# Nanobody recognition of a bacterial DUF1801 protein

The target is a bacterial protein containing a DUF1801 domain.

Target sequence: MLKCNTIDEYIEQTPKDVQIILRKVRKLISELAPEASEKMAYGLATFYLNGNLVHFGAMKNHLGFYPSPSGIKAFEKELEGKYMYSKGAIQFPYDQEIPYELIGRITRFRIKENRSKD

Starting nanobody: ELQLVESGGGLVQAGGSLTVSCAASGFTFSDSFMHWSRQAPGKERELVATISDLGDTQYADTVKGRFTISRDNAKNTLYLQMNSLKPEDTAMYYCARVDLDSNNKVYWGQGTQVTVSG

The two are predicted to dock like this:
């Protein structure tokens, strides 16, 4: 997993049910930010748009989402009591419906932040 | 100022165990994304294990099942427990912090040598 060079390679090495989730997340982010580039960084799928935009990764029992501290803070009311989260990371359990709509709103927020740099 | 100081390296027989530690200061350790990397003589530095601020871990395939990364946020200390050591695990082991919000800037410790004989 840590040796993957591309997000495609990373996804291919995950369990098939996790691959479905990762492909949906990747597609969602790429459609919201078509000018963003992709890379792997420290075992995380990474989108870059005038700086790191968001990261995500397949953990044992959840999707890890890393939208930076500002993304967490802006959406904290929707996370409290519902998901485990930290200053910079959110855990979306595989055994629950993945909240693609919420991921999309957080990503849009981060896109707006990164586009306003300069 | 940010400091990462590794310790606990040494000489160990093949099949043995060793724990290396990393004392961290100058940043909020509990919010950090941390990793261990290693560099054998004449080889490129390779990522060994990562740990998020929420405790999510990832491992290189070469160490999975034998090594355990962990953190003690009360002691600002990162650990790598290495079991079933092999001569090919011989390397300088580096503690590192990755700042995902600063385009993956990496802060390195000085390293601690692990030598596996036999």
């Amino acid at each position: 997993m840590l040796k993957c060079n591309t997000i495609d390679e990373y996804i291919e090495q995950t369990p098939k049910d996790v691959q479905i989730i990762l492909r949906k997340v990747r597609k969602l982010i790429s459609e919201l930010a078509p000018e963003a580039s992709e890379k792997m960084a420290y075992g995380l799928a990474t989108f870059y748009l005038n700086g790191n935009l968001v990261h995500f990764g397949a953990m044992k029992n959840h999707l890890g989402f890393y939208p930076s501290p500002s993304g967490i803070k802006a959406f904290e009311k929707e996370l409290e009591g519902k998901y485990m989260y930290s200053k910079g990371a959110i855990q979306f359990p595989y055994d629950q419906e993945i909240p693609y709509e919420l991921i999309g709103r957080i990503t849009r927020f981060r896109i707006k932040e990164n586009r306003s740099k300069d | 100022e940010l400091q990462l100081v590794e310790s606990g390296g040494g000489l160990v027989q093949a099949g043995g165990s060793l724990t290396v530690s990393c004392a961290a200061s100058g940043f909020t350790f509990s919010d950090s994304f941390m990793h261990w990397s290693r560099q054998a003589p004449g080889k490129e530095r390779e990522l060994v294990a990562t740990i998020s601020d929420l405790g999510d871990t990832q491992y290189a395939d070469t160490v999975k099942g034998r090594f355990t990364i962990s953190r003690d946020n009360a002691k600002n200390t990162l650990y790598l427990q290495m079991n079933s050591l092999k001569p090919e695990d011989t390397a300088m082991y580096y503690c590192a912090r990755v700042d995902l919000d600063s385009n993956n800037k990496v802060y390195w410790g000085q390293g601690t040598q692990v030598t596996v004989s036999g």

The site combines strand residues of the target, including Leu44, His55, His62, Tyr66 and Gln91, with loops bearing Leu2, Tyr42, Asn52 and Met84 to Ala89. Both chains are numbered sequentially, without an antibody scheme. All structures and binding outcomes are computed predictions, not measurements. Each candidate is built on and compared with the reference, the best design so far.

1. Tyr59→Arg replaces a CDR2 residue that only grazes target Leu2. Predicted binding is essentially unchanged, and the starting nanobody remains the reference. Arginine makes the same marginal contact, suggesting that neither side chain contributes much.

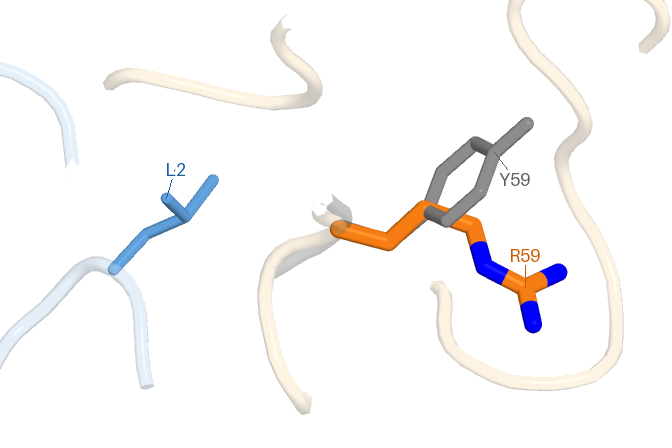
Tyr59→Arg beside target Leu2, with the old side chain gray, the new one orange and target residues blue. The close-ups each come from a single predicted structure, whose polar contacts are dashed; only those that persist from model to model count as bonds in the text.

2. Leu54→Tyr and Asp56→Gln alter CDR2, where leucine lies against target Tyr85, Ser86, Ala89 and Gln91, and aspartate hydrogen-bonds to His62 and Gln91. Predicted affinity is much lower. The tyrosine sits by target His62 and Gln91, the glutamine bonds to the Ala58 backbone, and binder Asp31 loses its salt bridge to target Lys87. The pair appears to disturb the fit beyond CDR2.

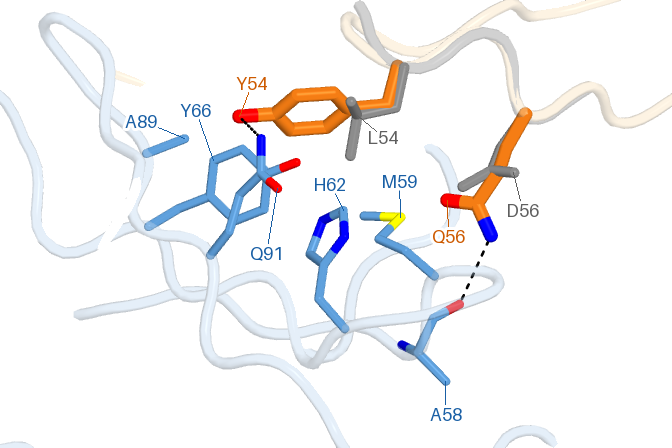
Leu54→Tyr and Asp56→Gln near target Ala58, His62 and Gln91, with the old binder superimposed on the new pose.

3. Asp31→Arg changes the CDR1 partner of target Lys87, while Val98→Gln changes a CDR3 residue resting on target Tyr42. The modelled interface deteriorates. Glutamine keeps the Tyr42 contact, but arginine puts a positive charge beside the lysine. Repulsion is a likely cause, though its effect is not isolated.

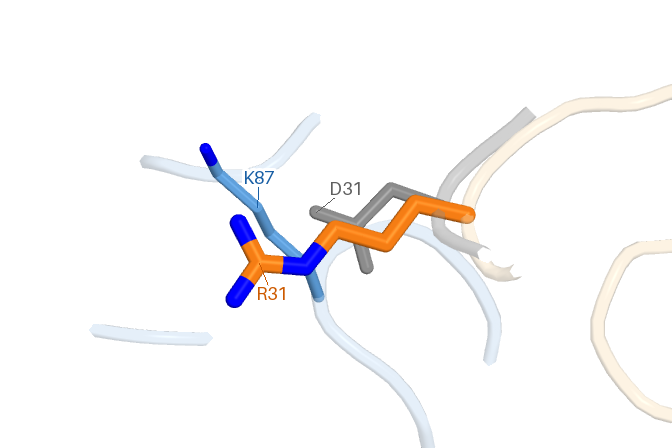
Asp31→Arg beside target Lys87.

4. Leu54→Tyr, at the contact with target Tyr85 and Ala89, is now paired with Asn104→Ser in CDR3, where asparagine touches target Tyr42 and bonds to Asn52. Predicted binding is greatly reduced. Serine keeps the Asn52 bond but leaves Tyr42. Tyrosine reaches target Met84 but leaves Ala89, and binder Asp56 loses its bond to Gln91. Common to both large setbacks, the tyrosine may be too bulky here.

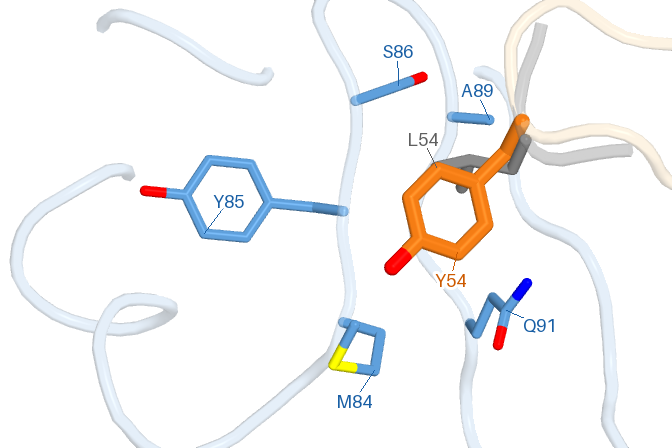
Leu54→Tyr among target Met84, Tyr85, Ser86, Ala89 and Gln91.

5. Asp101→Gly removes a CDR3 side chain lying on target Ser68 and Pro69, and Asn104→Asp places a charge by target Tyr42 and Asn52. Predicted affinity is about the same, so neither is kept. Asp104 retains those contacts and adds a salt bridge to target Lys39, while glycine scarcely reaches the target. Gain and loss may cancel.

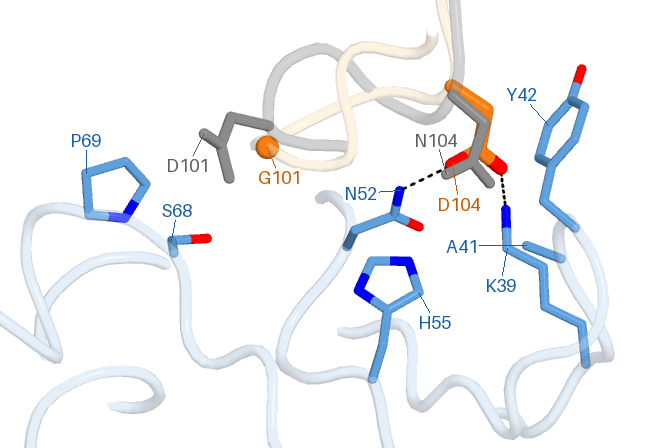
Asp101→Gly and Asn104→Asp near target Lys39, Tyr42, Asn52 and Ser68.

6. Leu100→Val and Asp101→Met change CDR3 neighbours that touch target His55 and the Ser68–Pro69 loop, respectively. The pair is expected to hurt considerably. Both new residues preserve those contacts, but binder Phe33 parts from target Tyr42 and Leu44, and binder Ser52 from Tyr66. The cost may therefore arise outside CDR3.

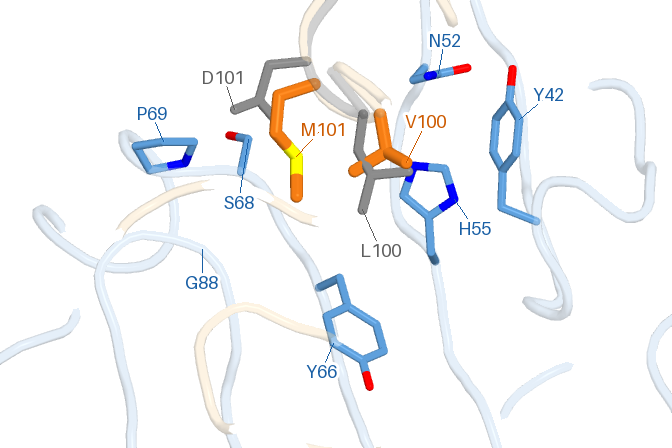
Leu100→Val and Asp101→Met near target Tyr42, His55, Ser68 and Pro69.

7. Asn103→Thr replaces a CDR3 side chain bonded to the backbone of target Asn52. Predicted binding holds roughly steady, and the reference stands. Threonine finds no lasting contact, which suggests that the bond is dispensable.

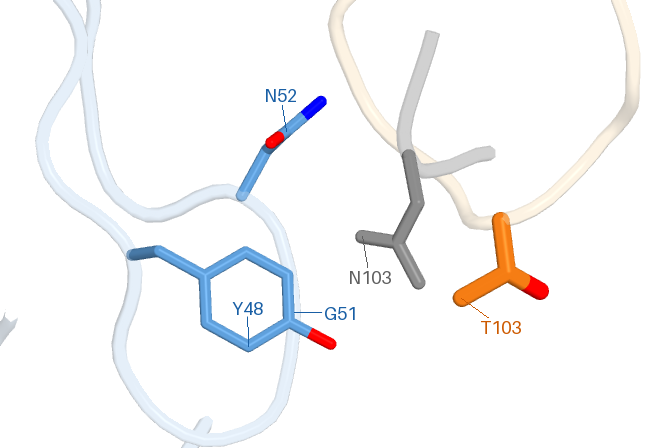
Asn103→Thr near target Tyr48, Gly51 and Asn52.

8. Phe33→Trp enlarges a CDR1 ring set against target Tyr42 and Leu44, and Tyr59→Val shortens the residue near target Leu2. Predicted affinity is lower. Tryptophan contacts Leu44 and Tyr66, binder Ser52 loses Tyr66, and valine remains peripheral. Since position 59 tolerates arginine, crowding by tryptophan is plausible, though unproven.

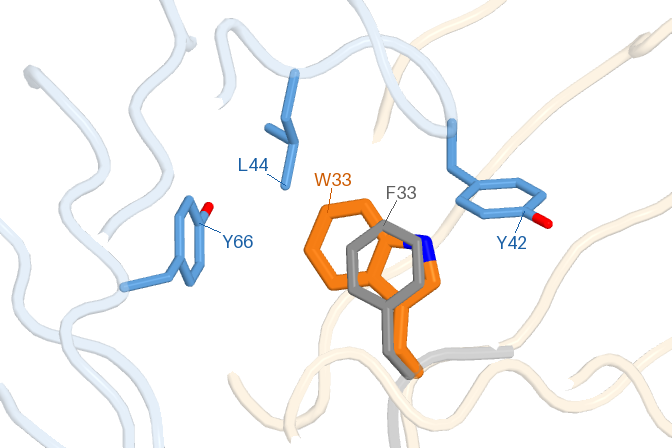
Phe33→Trp among target Tyr42, Leu44 and Tyr66.

9. Thr50→Tyr changes a CDR2 residue that skims target Leu2 and Tyr42, and Asp101→Phe changes the contact with target Ser68 and Pro69. Together they are expected to reduce affinity. Both new side chains reach target Tyr66, and the tyrosine also covers Leu44, while binder Phe33 and Ser52 lose their packing. The rings seem to displace existing contacts.

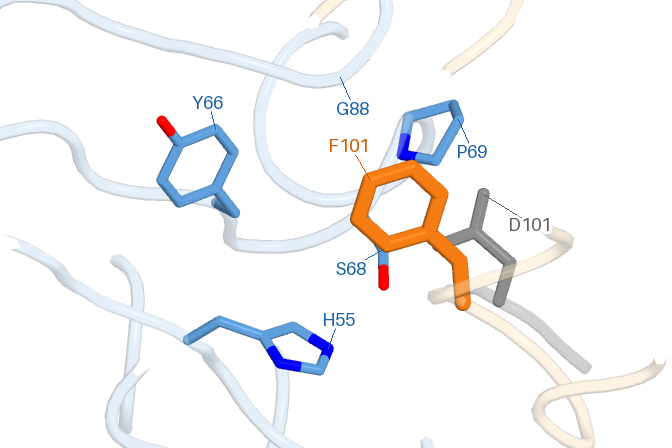
Asp101→Phe near target Tyr66, Ser68, Pro69 and Gly88.

10. Ser52→Thr adds a methyl group to the CDR2 residue on target Tyr66, and Asn104→Ser shortens the partner of target Tyr42 and Asn52. The modelled interface improves, and this candidate becomes the reference. Both positions keep their partners, and framework Asp61 gains a bond to the backbone of target Met1. Threonine may fit the tyrosine ring more snugly, but neither substitution is tested alone.

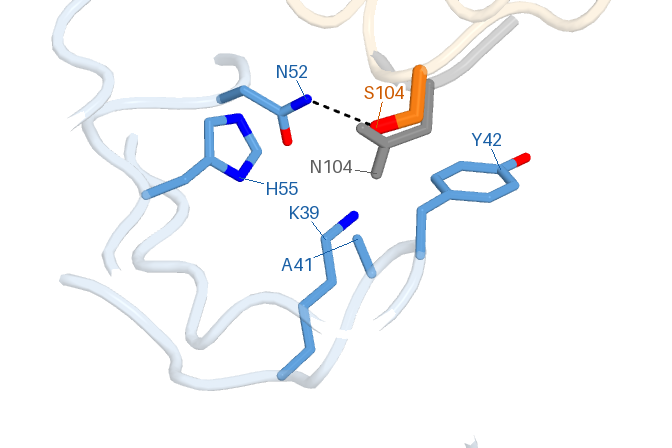
Asn104→Ser near target Tyr42 and Asn52.

11. Leu54→Ala trims the contact with target Tyr85 and its neighbours. Gln58→Ile replaces a CDR2 residue that touches target Leu2 and Met59 and bonds to the Gly43 backbone. Predicted binding is reduced. Alanine hardly reaches its patch, and isoleucine meets Gly43, Leu44 and Met59 without a hydrogen bond. Lost packing and lost polarity may both contribute.

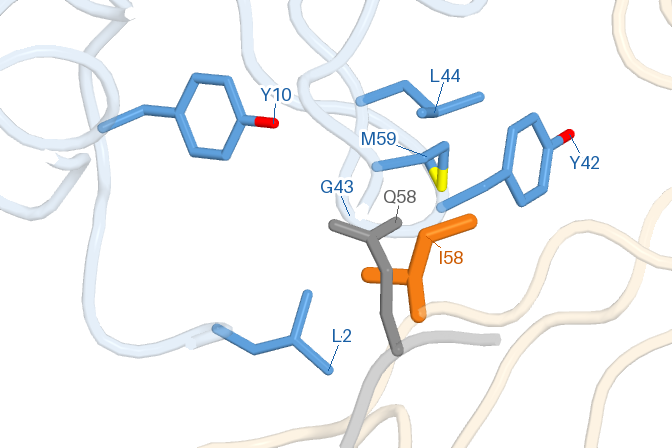
Gln58→Ile near target Leu2, Gly43, Leu44 and Met59.

12. Leu54→Phe puts a ring on the same patch, and Tyr59→Phe removes a hydroxyl from a residue brushing target Met1 and Leu2. The pair is expected to hurt. Phe54 keeps leucine's partners and adds target Met84, but binder Asp56 loses its packing against His62, and binder Asp61 its bond to Met1. Extra bulk at position 54 again seems to unsettle a neighbour.

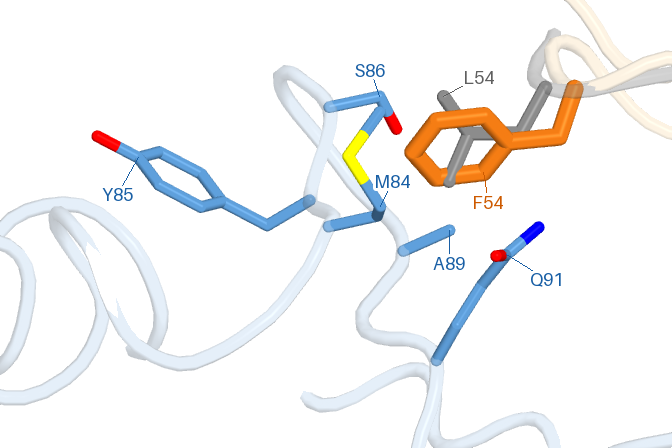
Leu54→Phe among target Met84, Tyr85, Ser86, Ala89 and Gln91.

13. Asn103→Val replaces a residue now only loosely touching target Tyr48, Gly51 and Asn52. Predicted affinity is higher, making this the new reference. Valine has no stable target contact, so the benefit is presumably indirect, perhaps through CDR3 shape. Binder Phe33 gains target Gly88 and Ala89, and binder Gln58 shifts its bond to the Tyr42 backbone. The contacts do not establish why similarly shaped threonine gives no gain in the earlier background.

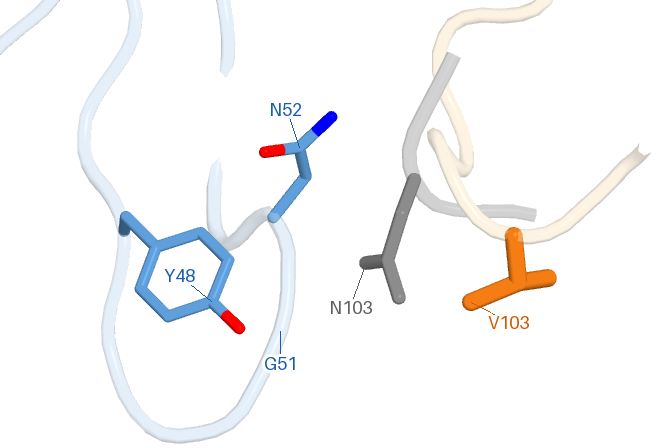
Asn103→Val near target Tyr48, Gly51 and Asn52.

14. Asp53→Ser and Asp101→Gly remove carboxylates, the first bonded to target Ser86, the second now just skirting Asn52 and Ser68. The modelled interface deteriorates. Serine keeps the Ser86 bond and glycine's backbone bonds to Asn52, but binder Asp31 and Glu46 lose salt bridges to target Lys87 and Lys3. Since Asp101→Gly is tolerated in candidate 5, suspicion leans toward the charge lost at position 53.

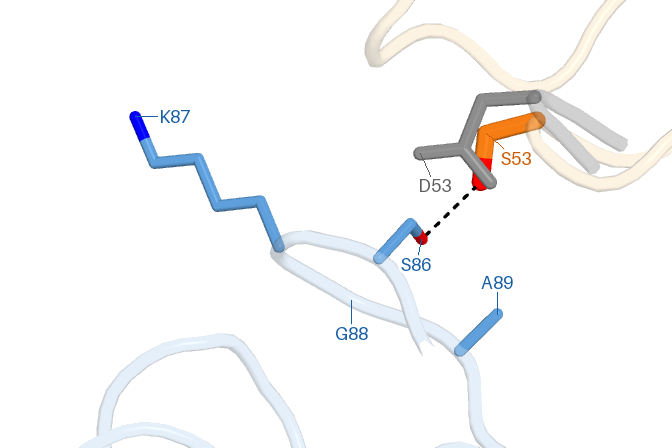
Asp53→Ser beside target Ser86, Lys87, Gly88 and Ala89.

15. Gln58→Val and Asp99→Leu change two hydrogen-bond partners of target Tyr42, the aspartate bonding through its own backbone. Predicted affinity is far lower. Valine rests on target Gly43 and Leu44, leucine makes no persistent contact, and framework Glu46 and Leu47 release target Lys3 and Leu2. Losing the Tyr42 bonds probably loosens this side of the interface.

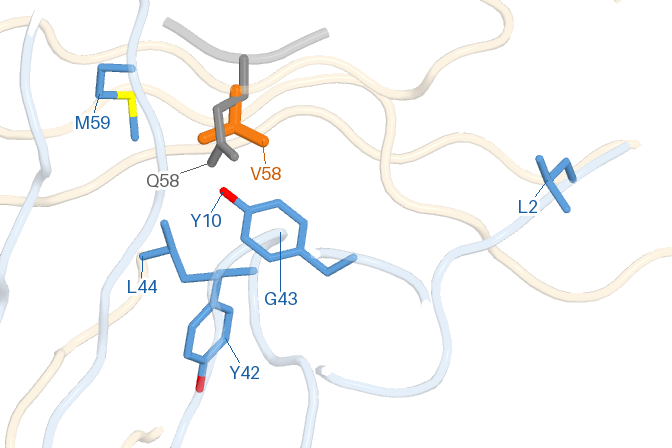
Gln58→Val near target Leu2, Tyr42, Gly43 and Leu44.

16. Tyr59→Pro alters the residue lightly touching target Met1 and Leu2. It is expected to reduce affinity sharply. Proline makes no steady contact, binder Leu47 and Gln58 both lose target Leu2, and Gln58 loses its Tyr42 bond. Proline restricts the backbone and lacks an amide hydrogen, so it probably distorts the strand that positions Gln58.

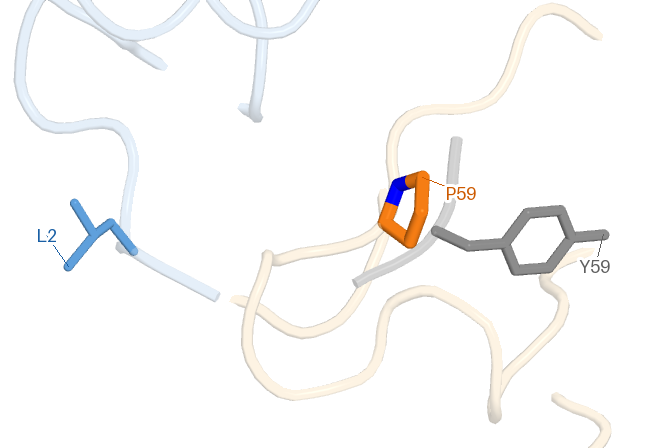
Tyr59→Pro beside target Leu2.

17. Gln58→Asn shortens the amide contacting target Leu2, Tyr42 and Met59, and Asp101→Tyr enlarges the residue near target Asn52 and Ser68. Predicted binding is about unchanged, and neither is adopted. Asparagine keeps Leu2 and bonds to the Met1 backbone, while tyrosine bonds to target His55 and the Tyr66 and Ser68 backbones. Its gains may merely offset the loss of glutamine's reach.

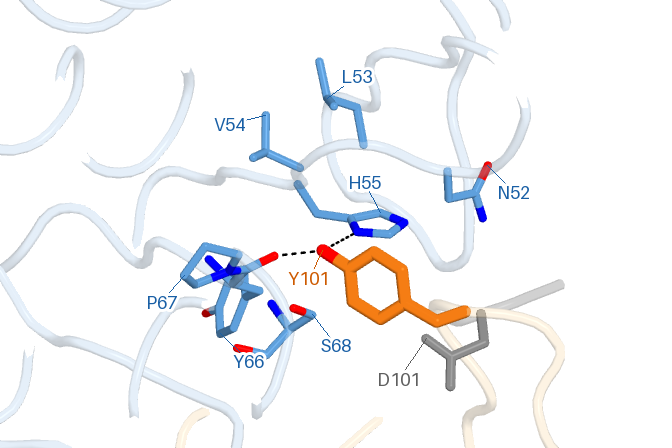
Asp101→Tyr near target Asn52, His55, Tyr66, Pro67 and Ser68.

The best design is candidate 13, carrying Ser52→Thr, Asn103→Val and Asn104→Ser. Its interface is modelled with confidence, and its predicted binding is greatly improved over the start.

Final nanobody: ELQLVESGGGLVQAGGSLTVSCAASGFTFSDSFMHWSRQAPGKERELVATITDLGDTQYADTVKGRFTISRDNAKNTLYLQMNSLKPEDTAMYYCARVDLDSVSKVYWGQGTQVTVSG

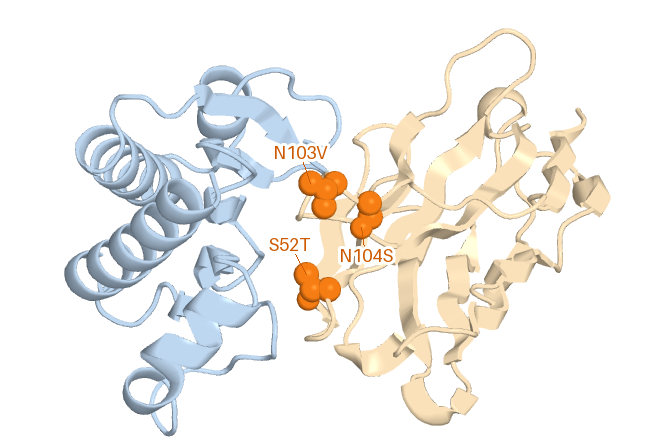
The final complex, with the target pale blue, the binder pale orange and side chains that differ from the start as orange spheres.

The predictions favor moderately sized side chains for packing: binder Leu54 against target Tyr85 and Ala89, Phe33 and Thr52 against Tyr66, Leu100 against Leu44 and His55, and His35, Leu47 and Val98 around Tyr42. They also favor acidic residues at binder positions 31, 46, 53 and 56, facing target Lys87, Lys3, Ser86 and His62 respectively, and an amide at 58 that can bond to the target backbone. In CDR3, they favor valine at 103 and, in company with Thr52, serine at 104.

The same predictions argue against proline at binder position 59. On the less certain evidence of paired substitutions, they also discourage a positive charge at 31, rings or alanine at 54, larger aromatics at 33 or 50, and branched hydrophobic residues at 58. An added contact appears worth little when it displaces those already in place.